Designing a minibinder for a ParE-like toxin domain

The target is a ParE-like toxin domain-containing protein, and the sequence used here may be just one domain of it.

Target sequence: MEMRDFSVRQQVSPAVRRRAQQLFSAARTGKKVYRRLKLNGYLKIDVGPFWRILSKDNGHRWWLMDHETYNREIRR

The starting binder, 77 residues long: MEKLNMNPETREFLEEYLAVANKIVAKLGKEGYVEKVKKDERLFEAVDFMIEFLGLNYKTTEEKVKALEEAGKQLNQ

Co-folded model of the target and the binder:
């Protein structure tokens, strides 16, 4: 699983974006930063208490989103 | 509660959580905040995230919120 970049669908503060980028940098060194959801097998990364990064395709594409958006997306 | 490892990541997450929580507590009081957490999916999951991130293990929303308040006191130590 090669974690190069993420997309966003909403405005994101520089601090949250920087934190997400740091997580992807850590992943490149072999650190496992994601969990697999039991509900649907999607992958999630926690970016703090209110932000998530989600992959619906086993890590090929990643989306940074707020928690409310995440809750809707994991049901689709 | 025992002393937590307050590395920079932990400080940032806890400060982010508390900035939101403290505003609501100022409006609703501590008991009102707990009731809001039980009903507000965003807050409920933020509390659960913080408890798990800190390596804590509590069962009730009341216990979790109190534990995060106590963790906040360690930010100045």
């Amino acid at each position: 699983m090669e974690m190069r970049d993420f997309s966003v669908r909403q405005q994101v503060s520089p601090a949250v974006r920087r934190r997400a980028q740091q997580l992807f940098s850590a992943a490149r060194t072999g650190k496992k930063v994601y969990r697999r959801l039991k509900l649907n097998g999607y992958l999630k990364i926690d970016v703090g208490p209110f932000w998530r990064i989600l992959s619906k395709d086993n890590g090929h594409r990643w989306w940074l989103m707020d928690h409310e958006t995440y809750n809707r997306e994991i049901r689709r | 509660m025992e002393k937590l490892n307050m590395n920079p990541e932990t400080r940032e997450f806890l400060e982010e959580y508390l900035a939101v929580a403290n505003k609501i507590v100022a409006k609703l009081g501590k008991e009102g905040y707990v009731e809001k957490v039980k009903k507000d999916e965003r807050l409920f999951e933020a509390v659960d995230f913080m408890i798990e991130f800190l390596g804590l293990n509590y069962k009730t929303t009341e216990e979790k919120v109190k534990a995060l308040e106590e963790a906040g006191k360690q930010l100045n130590q």

The target's site centers on a loop carrying P49 and F50, flanked by strand residues including D46, V47, G48 and W51. One nearby helix contributes A15, R18 and R19, and another H67 and N71. The binder faces this surface with helices 1 and 3.

Every structure and binding effect here is a computer prediction, not a measurement. Each mutant is built on the best design so far, initially the starting binder, and is carried forward only if it improves on it. Substituted residues belong to the binder, and the partners they touch belong to the target.

1. Problem: What do E16Y and E41D do? On helix 1, E16 forms a salt bridge with R19 and rests against P49 and F50. On helix 3, E41 touches N71 and pairs with R75. Solution: Computed binding goes down sharply, and no reliable bound arrangement emerges. Removing one charge and shortening the other side chain may disrupt their salt bridges.

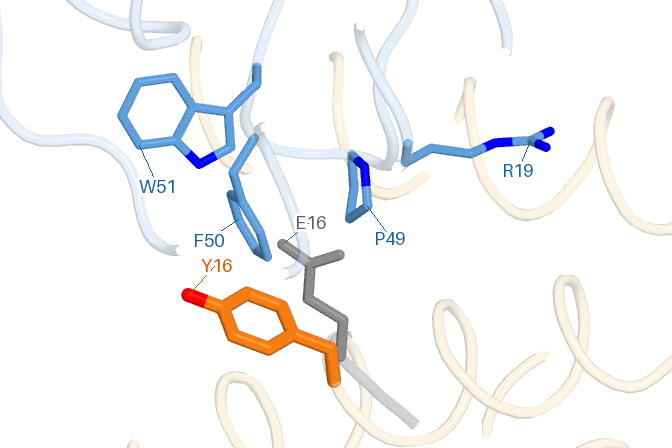
E16Y, with the old side chain in gray, the new one in orange, and target residues R19, P49, F50 and W51 in blue. These views use one predicted model apiece and draw its polar contacts as dashes; the description keeps to bonds found in a majority of the models.

2. Problem: L28, on helix 1, has no steady partner, while E45, on helix 3, hydrogen-bonds to H67. What follows from L28Y and E45S? Solution: Predicted affinity is about the same, so the starting design stays. S45 still touches H67 without the hydrogen bond, and binder E41 loses its salt bridge to R75, suggesting that neither bond is essential here.

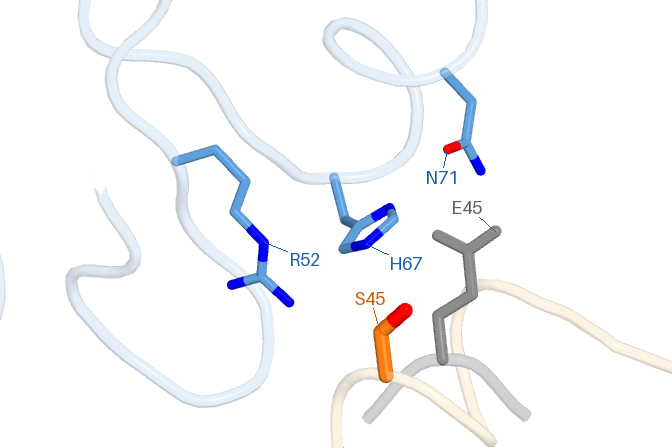
E45S beside target R52, H67 and N71.

3. Problem: Along helix 1, E16 meets R19, P49 and F50, Y17 touches P49, and V20 touches F50. How do E16V, Y17F and V20L fare? Solution: The mutant comes out far behind in the prediction and cannot be placed with confidence. A greasier face is apparently not enough for this hydrophobic loop, where shape and polar groups may also matter.

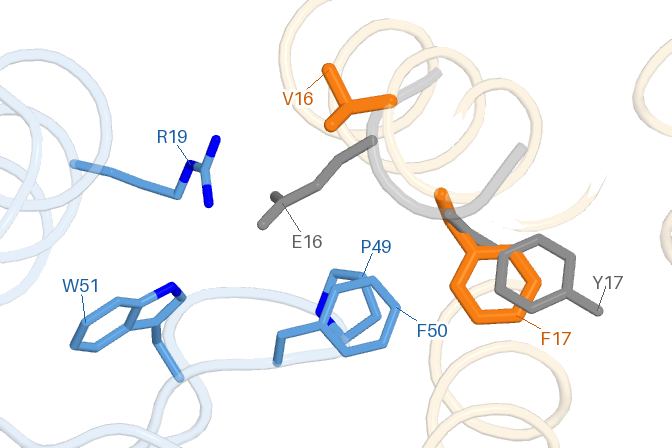
E16V and Y17F overlaid on the earlier design's pose, near target R19, P49 and F50.

4. Problem: What about F13D, Y17I and F49N? F13, on helix 1, lies against R19, V47, G48 and P49. Y17 touches P49, and F49, on helix 3, covers D46, G48 and P49. Solution: The combination is computed to be strongly unfavorable, with no dependable docking. Stripping the aromatic rings from around P49 probably removes much of the buried surface.

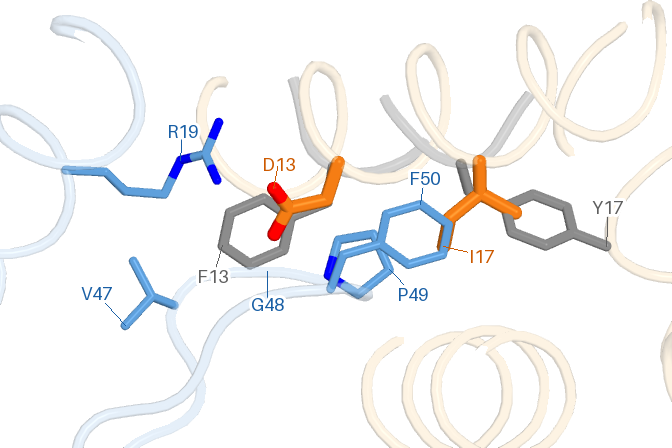
F13D and Y17I overlaid on the earlier pose, near target R19, G48 and P49.

5. Problem: E16 and V20 both meet F50, and F49 spans D46, G48 and P49. What happens with E16W, V20L and F49N? Solution: Predicted affinity is much lower, and the binder's position is uncertain. Helix 1 may become crowded just as helix 3 loses a broad contact, but the effects cannot be separated.

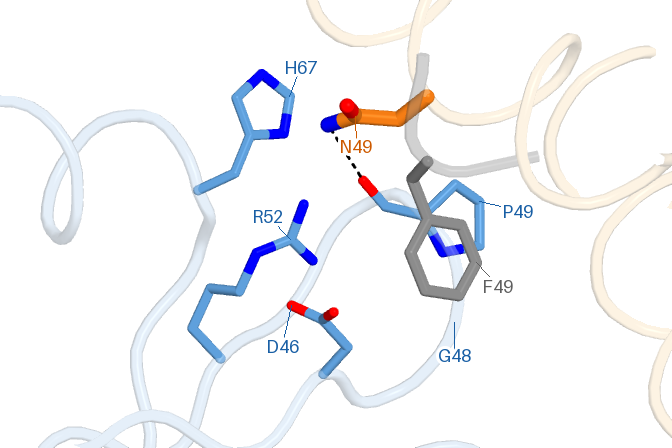
F49N beside target D46, G48 and P49.

6. Problem: E16 pairs with R19, and E45 hydrogen-bonds to H67. What comes of E16L and E45K? Solution: This mutant underperforms badly in silico, yielding no trustworthy complex. Removing acids and adding a lysine plausibly suits this arginine-rich site poorly.

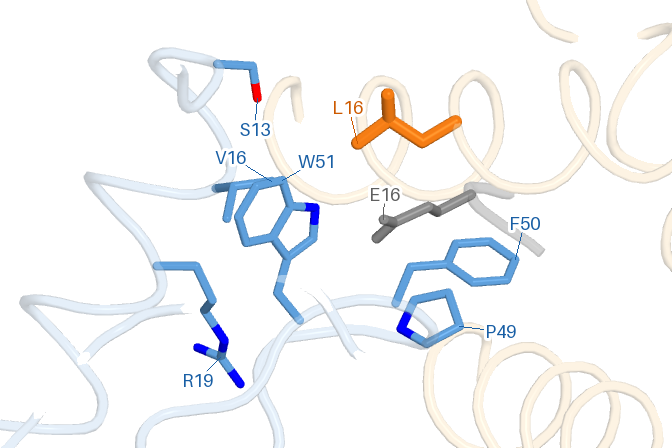
E16L among target V16, R19, P49 and F50.

7. Problem: E9, on helix 1, has no lasting contact, while F49 lies over D46, G48 and P49. How do E9M and F49W compare? Solution: Computed binding goes up, making this the best design so far. W49 keeps the old partners and adds a hydrogen bond to D46, which its ring NH can donate and phenylalanine cannot. M9 only grazes Q22, and binder Y17 eases off P49. The new bond may help, though neither substitution is tested alone.

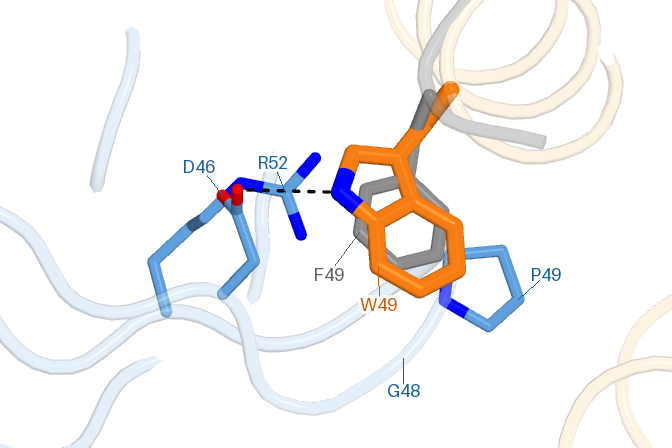
F49W with target D46, G48, P49 and R52.

8. Problem: E12, on helix 1, now forms salt bridges with R18 and R19, and L43, on helix 3, brushes F50. What do E12R and L43H change? Solution: Predicted affinity is far lower. R12 only skims R19 and Q22, H43 stays marginal, and binder F13 loses P49. Repulsion between arginines is a likely contributor.

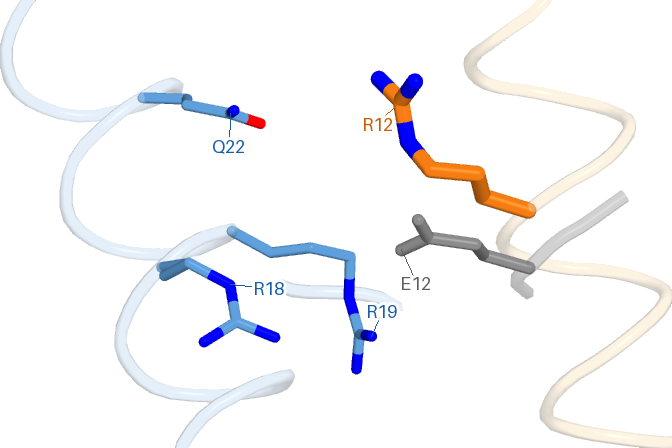
E12R facing target R18, R19 and Q22.

9. Problem: F13 sits against R19 and the V47 to P49 stretch, while R42, on helix 3, leans on F50. What is the effect of F13E and R42S? Solution: The pair is computed to be highly unfavorable, with no well-defined placement. Both substitutions shed nonpolar surface that probably helps cover the loop.

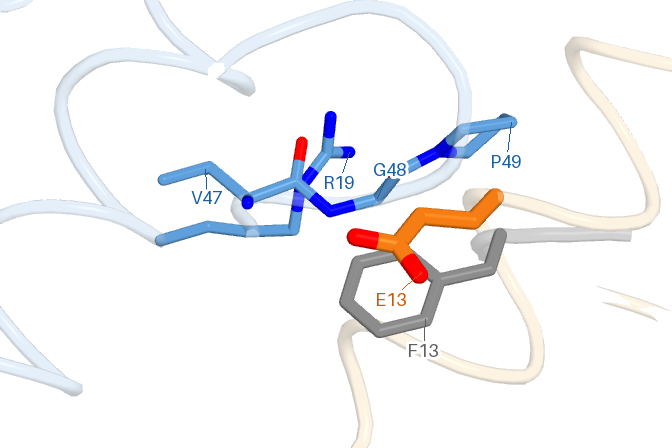
F13E overlaid on the earlier pose, with target R19, V47, G48 and P49.

10. Problem: What if F13E, replacing that same ring beside R19 and P49, comes with M6L, at a loop position with no steady partner? Solution: Computed binding goes down steeply, and the docking is again unreliable. With binder R42 intact this time, suspicion falls on putting a charge in place of F13.

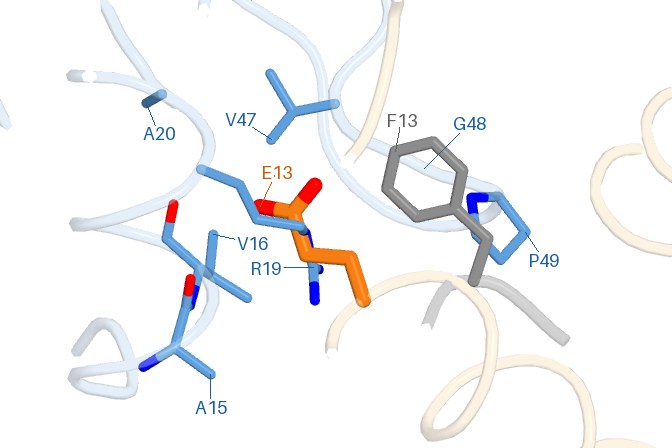
F13E overlaid on the earlier pose, near target A15, V16, R19 and P49.

11. Problem: F13 nestles between R19 and P49, and Y17 now just brushes P49 and F50. How do F13W and Y17K perform? Solution: They underperform by a wide margin in silico, leaving no credible bound structure. Tryptophan may be too large for this spot, or lysine unwelcome near a positive surface.

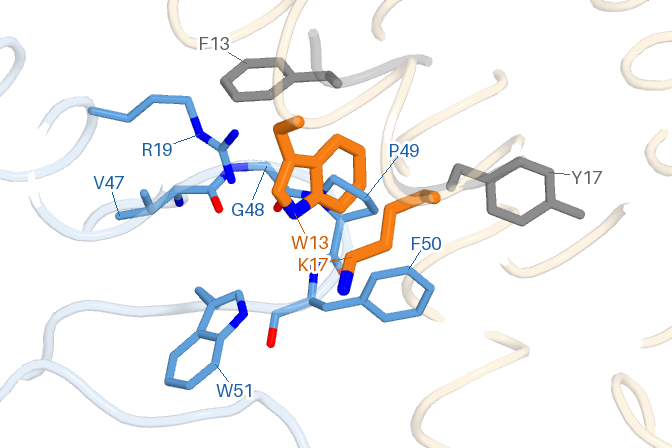
F13W and Y17K overlaid on the earlier pose, near target R19, P49 and F50.

12. Problem: E16 pairs with R19, and E41 with R75. What happens when E16R and E41K reverse those charges? Solution: The mutant falls far behind in the prediction, without a settled position on the target. Each new side chain would face an arginine, so repulsion is a reasonable explanation.

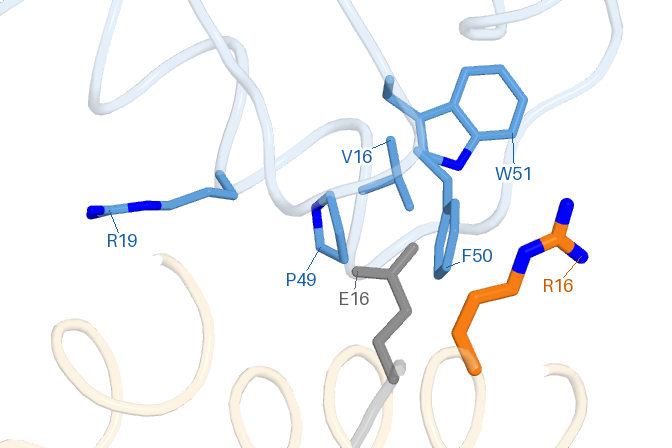
E16R near target R19, P49, F50 and W51.

13. Problem: M9 grazes Q22, while E16 contacts R19, P49 and F50. Where do M9W and E16L lead? Solution: Predicted affinity is much lower. W9 settles against Q22 and L23, and binder L43 against F50, but L16 leaves the loop for A15 and V16. Binder F13 loses P49, while E12 and E41 lose their bridges to R18 and R75, respectively. The added contacts apparently cannot replace the old ones.

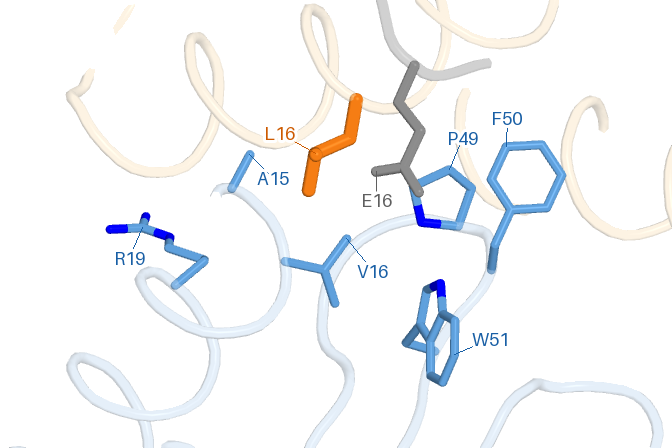
E16L with target A15, V16, R19 and P49.

14. Problem: F13 meets R19 and V47 through P49, R42 touches F50, and W49 hydrogen-bonds to D46. What do F13E, R42S and W49Y do together? Solution: They are computed to be very unfavorable. Yet E13 pairs with R19, S42 hydrogen-bonds to H67 and N71, and Y49 bonds to the G48 backbone. Meanwhile, binder E16 loses P49 and E45 loses a hydrogen bond to N71. The new polar bonds may not repay the cost of shedding water and giving up hydrophobic contact.

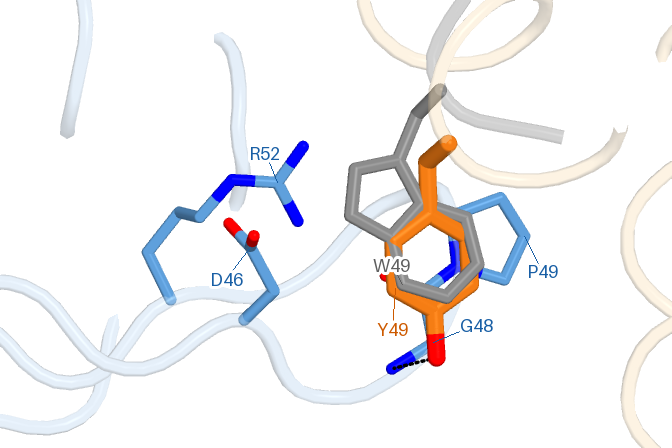
W49Y beside target D46, G48, P49 and R52.

15. Problem: E12 pairs with R18 and R19, and little A46, on helix 3, tucks against P49 and F50. What results from E12R and A46S? Solution: Computed binding goes down a long way. S46 adds a hydrogen bond to the P49 backbone and R12 lies along R19, but binder R42 loses F50 and E41 loses its bridge to R75. E12R, shared with mutant 8, is the likelier culprit, although serine is not cleared.

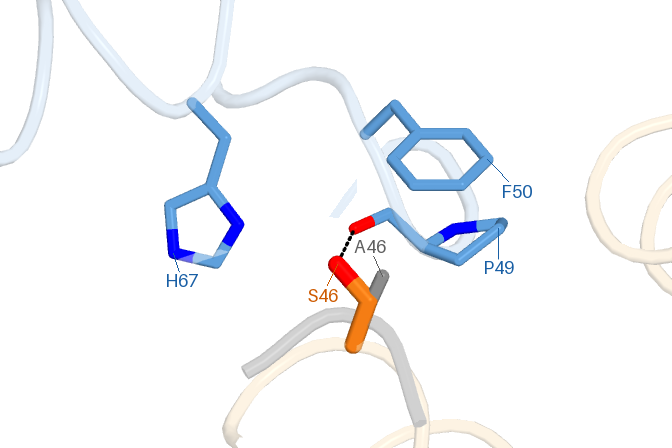
A46S against target P49, F50 and H67.

16. Problem: On helix 3, E41 touches N71 and pairs with R75, while E52 scarcely reaches R35. How do E41L and E52W fare? Solution: The mutant comes out ahead in the prediction and becomes the best design so far. L41 only brushes H67 and N71, and W52 skims R19. Binder M9 now rests on R18 and R19, and E12 hydrogen-bonds to the A15 backbone, while E12 and E16 lose their salt bridges. The new side chains' faint contacts do not explain the gain.

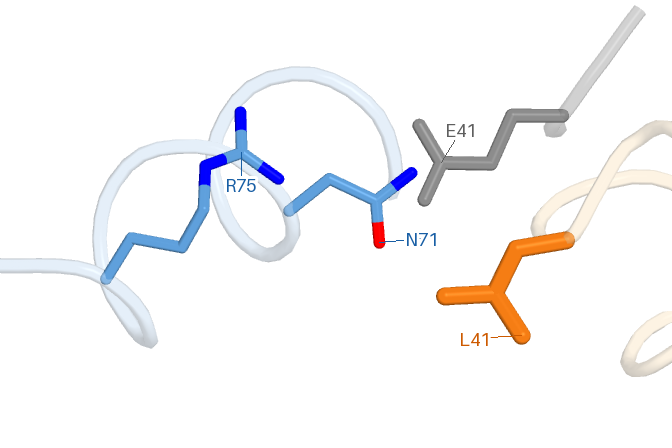
E41L near target N71 and R75.

17. Problem: Y17 rests on P49, L41 grazes H67 and N71, and L43 brushes F50. What about Y17V, L41E and L43K? Solution: This mutant underperforms heavily in silico. The binder shifts, with V17 against P49 and F50, E41 hardly reaching R75, and K43 lacking a steady partner. Binder F13 gains V47 and W51, E12 trades its A15 bond for a bridge to R18, and M9 loses R18 and R19. The shifted fit may be poorer, but no single substitution can be blamed.

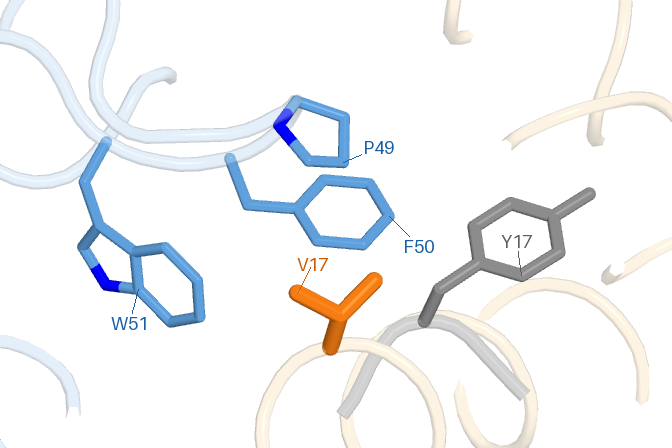
Y17V beside target P49, F50 and W51.

18. Problem: I24, on helix 1, has no steady partner, W49 covers D46, G48 and P49, and W52 skims R19. What do I24V, W49F and W52K bring? Solution: Predicted affinity is higher, and all three are kept. F49 adds V47 to the old contacts, while V24 and K52 make no lasting ones. Binder E16 regains P49, and E45 forms a salt bridge with K44. W49 had already lost its hydrogen bond to D46, so the smaller ring may allow a closer fit at little cost, though it is not tested alone.

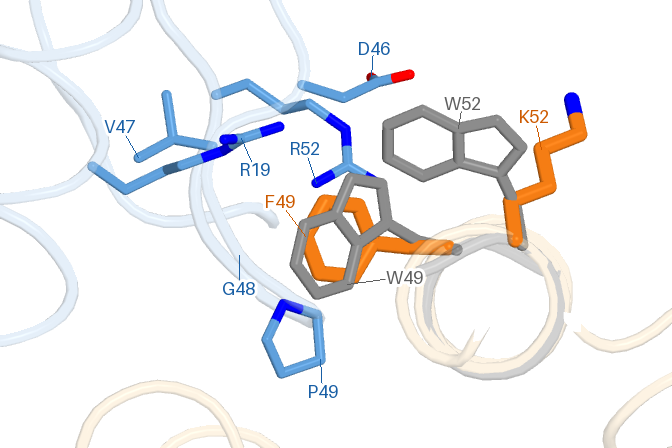
W49F and W52K with target R19, D46, V47, G48 and P49.

Mutant 18 is the best design overall, with far higher predicted affinity than the start. It carries E9M, I24V, E41L and E52K, and position 49 is back to phenylalanine.

Final sequence: MEKLNMNPMTREFLEEYLAVANKVVAKLGKEGYVEKVKKDLRLFEAVDFMIKFLGLNYKTTEEKVKALEEAGKQLNQ

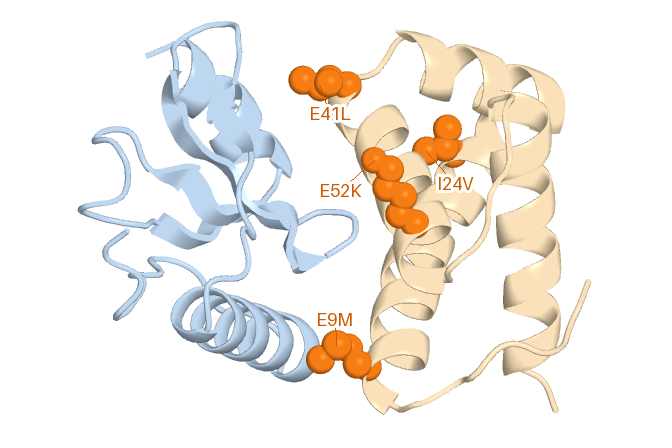
The whole final complex, with the target in pale blue, the binder in pale orange, and side chains that differ from the start as orange spheres.

What does this target want from a binder? Since substitutions always come in groups, lessons about single positions are inferences. The predictions favor a close, mostly nonpolar cover over target G48, P49 and F50. The binder supplies it with phenylalanine at 13, phenylalanine or tryptophan at 49, and a small alanine at 46, supported by Y17, V20, R42 and M50. At the edges, binder M9 and F53 lie against R19, and L41 meets H67.

The predictions also favor glutamate at binder positions 12 and 16. These end up hydrogen-bonded to the A15 backbone and W51, respectively, so their value seems to go beyond salt bridges. Binder E45 engages K44, R52 and H67, although serine is tolerated there early on. The changes to avoid, by these predictions, are an acid at 13, a positive charge at 12, any of the tested replacements for E16, and trading the rings around target P49 for small polar side chains.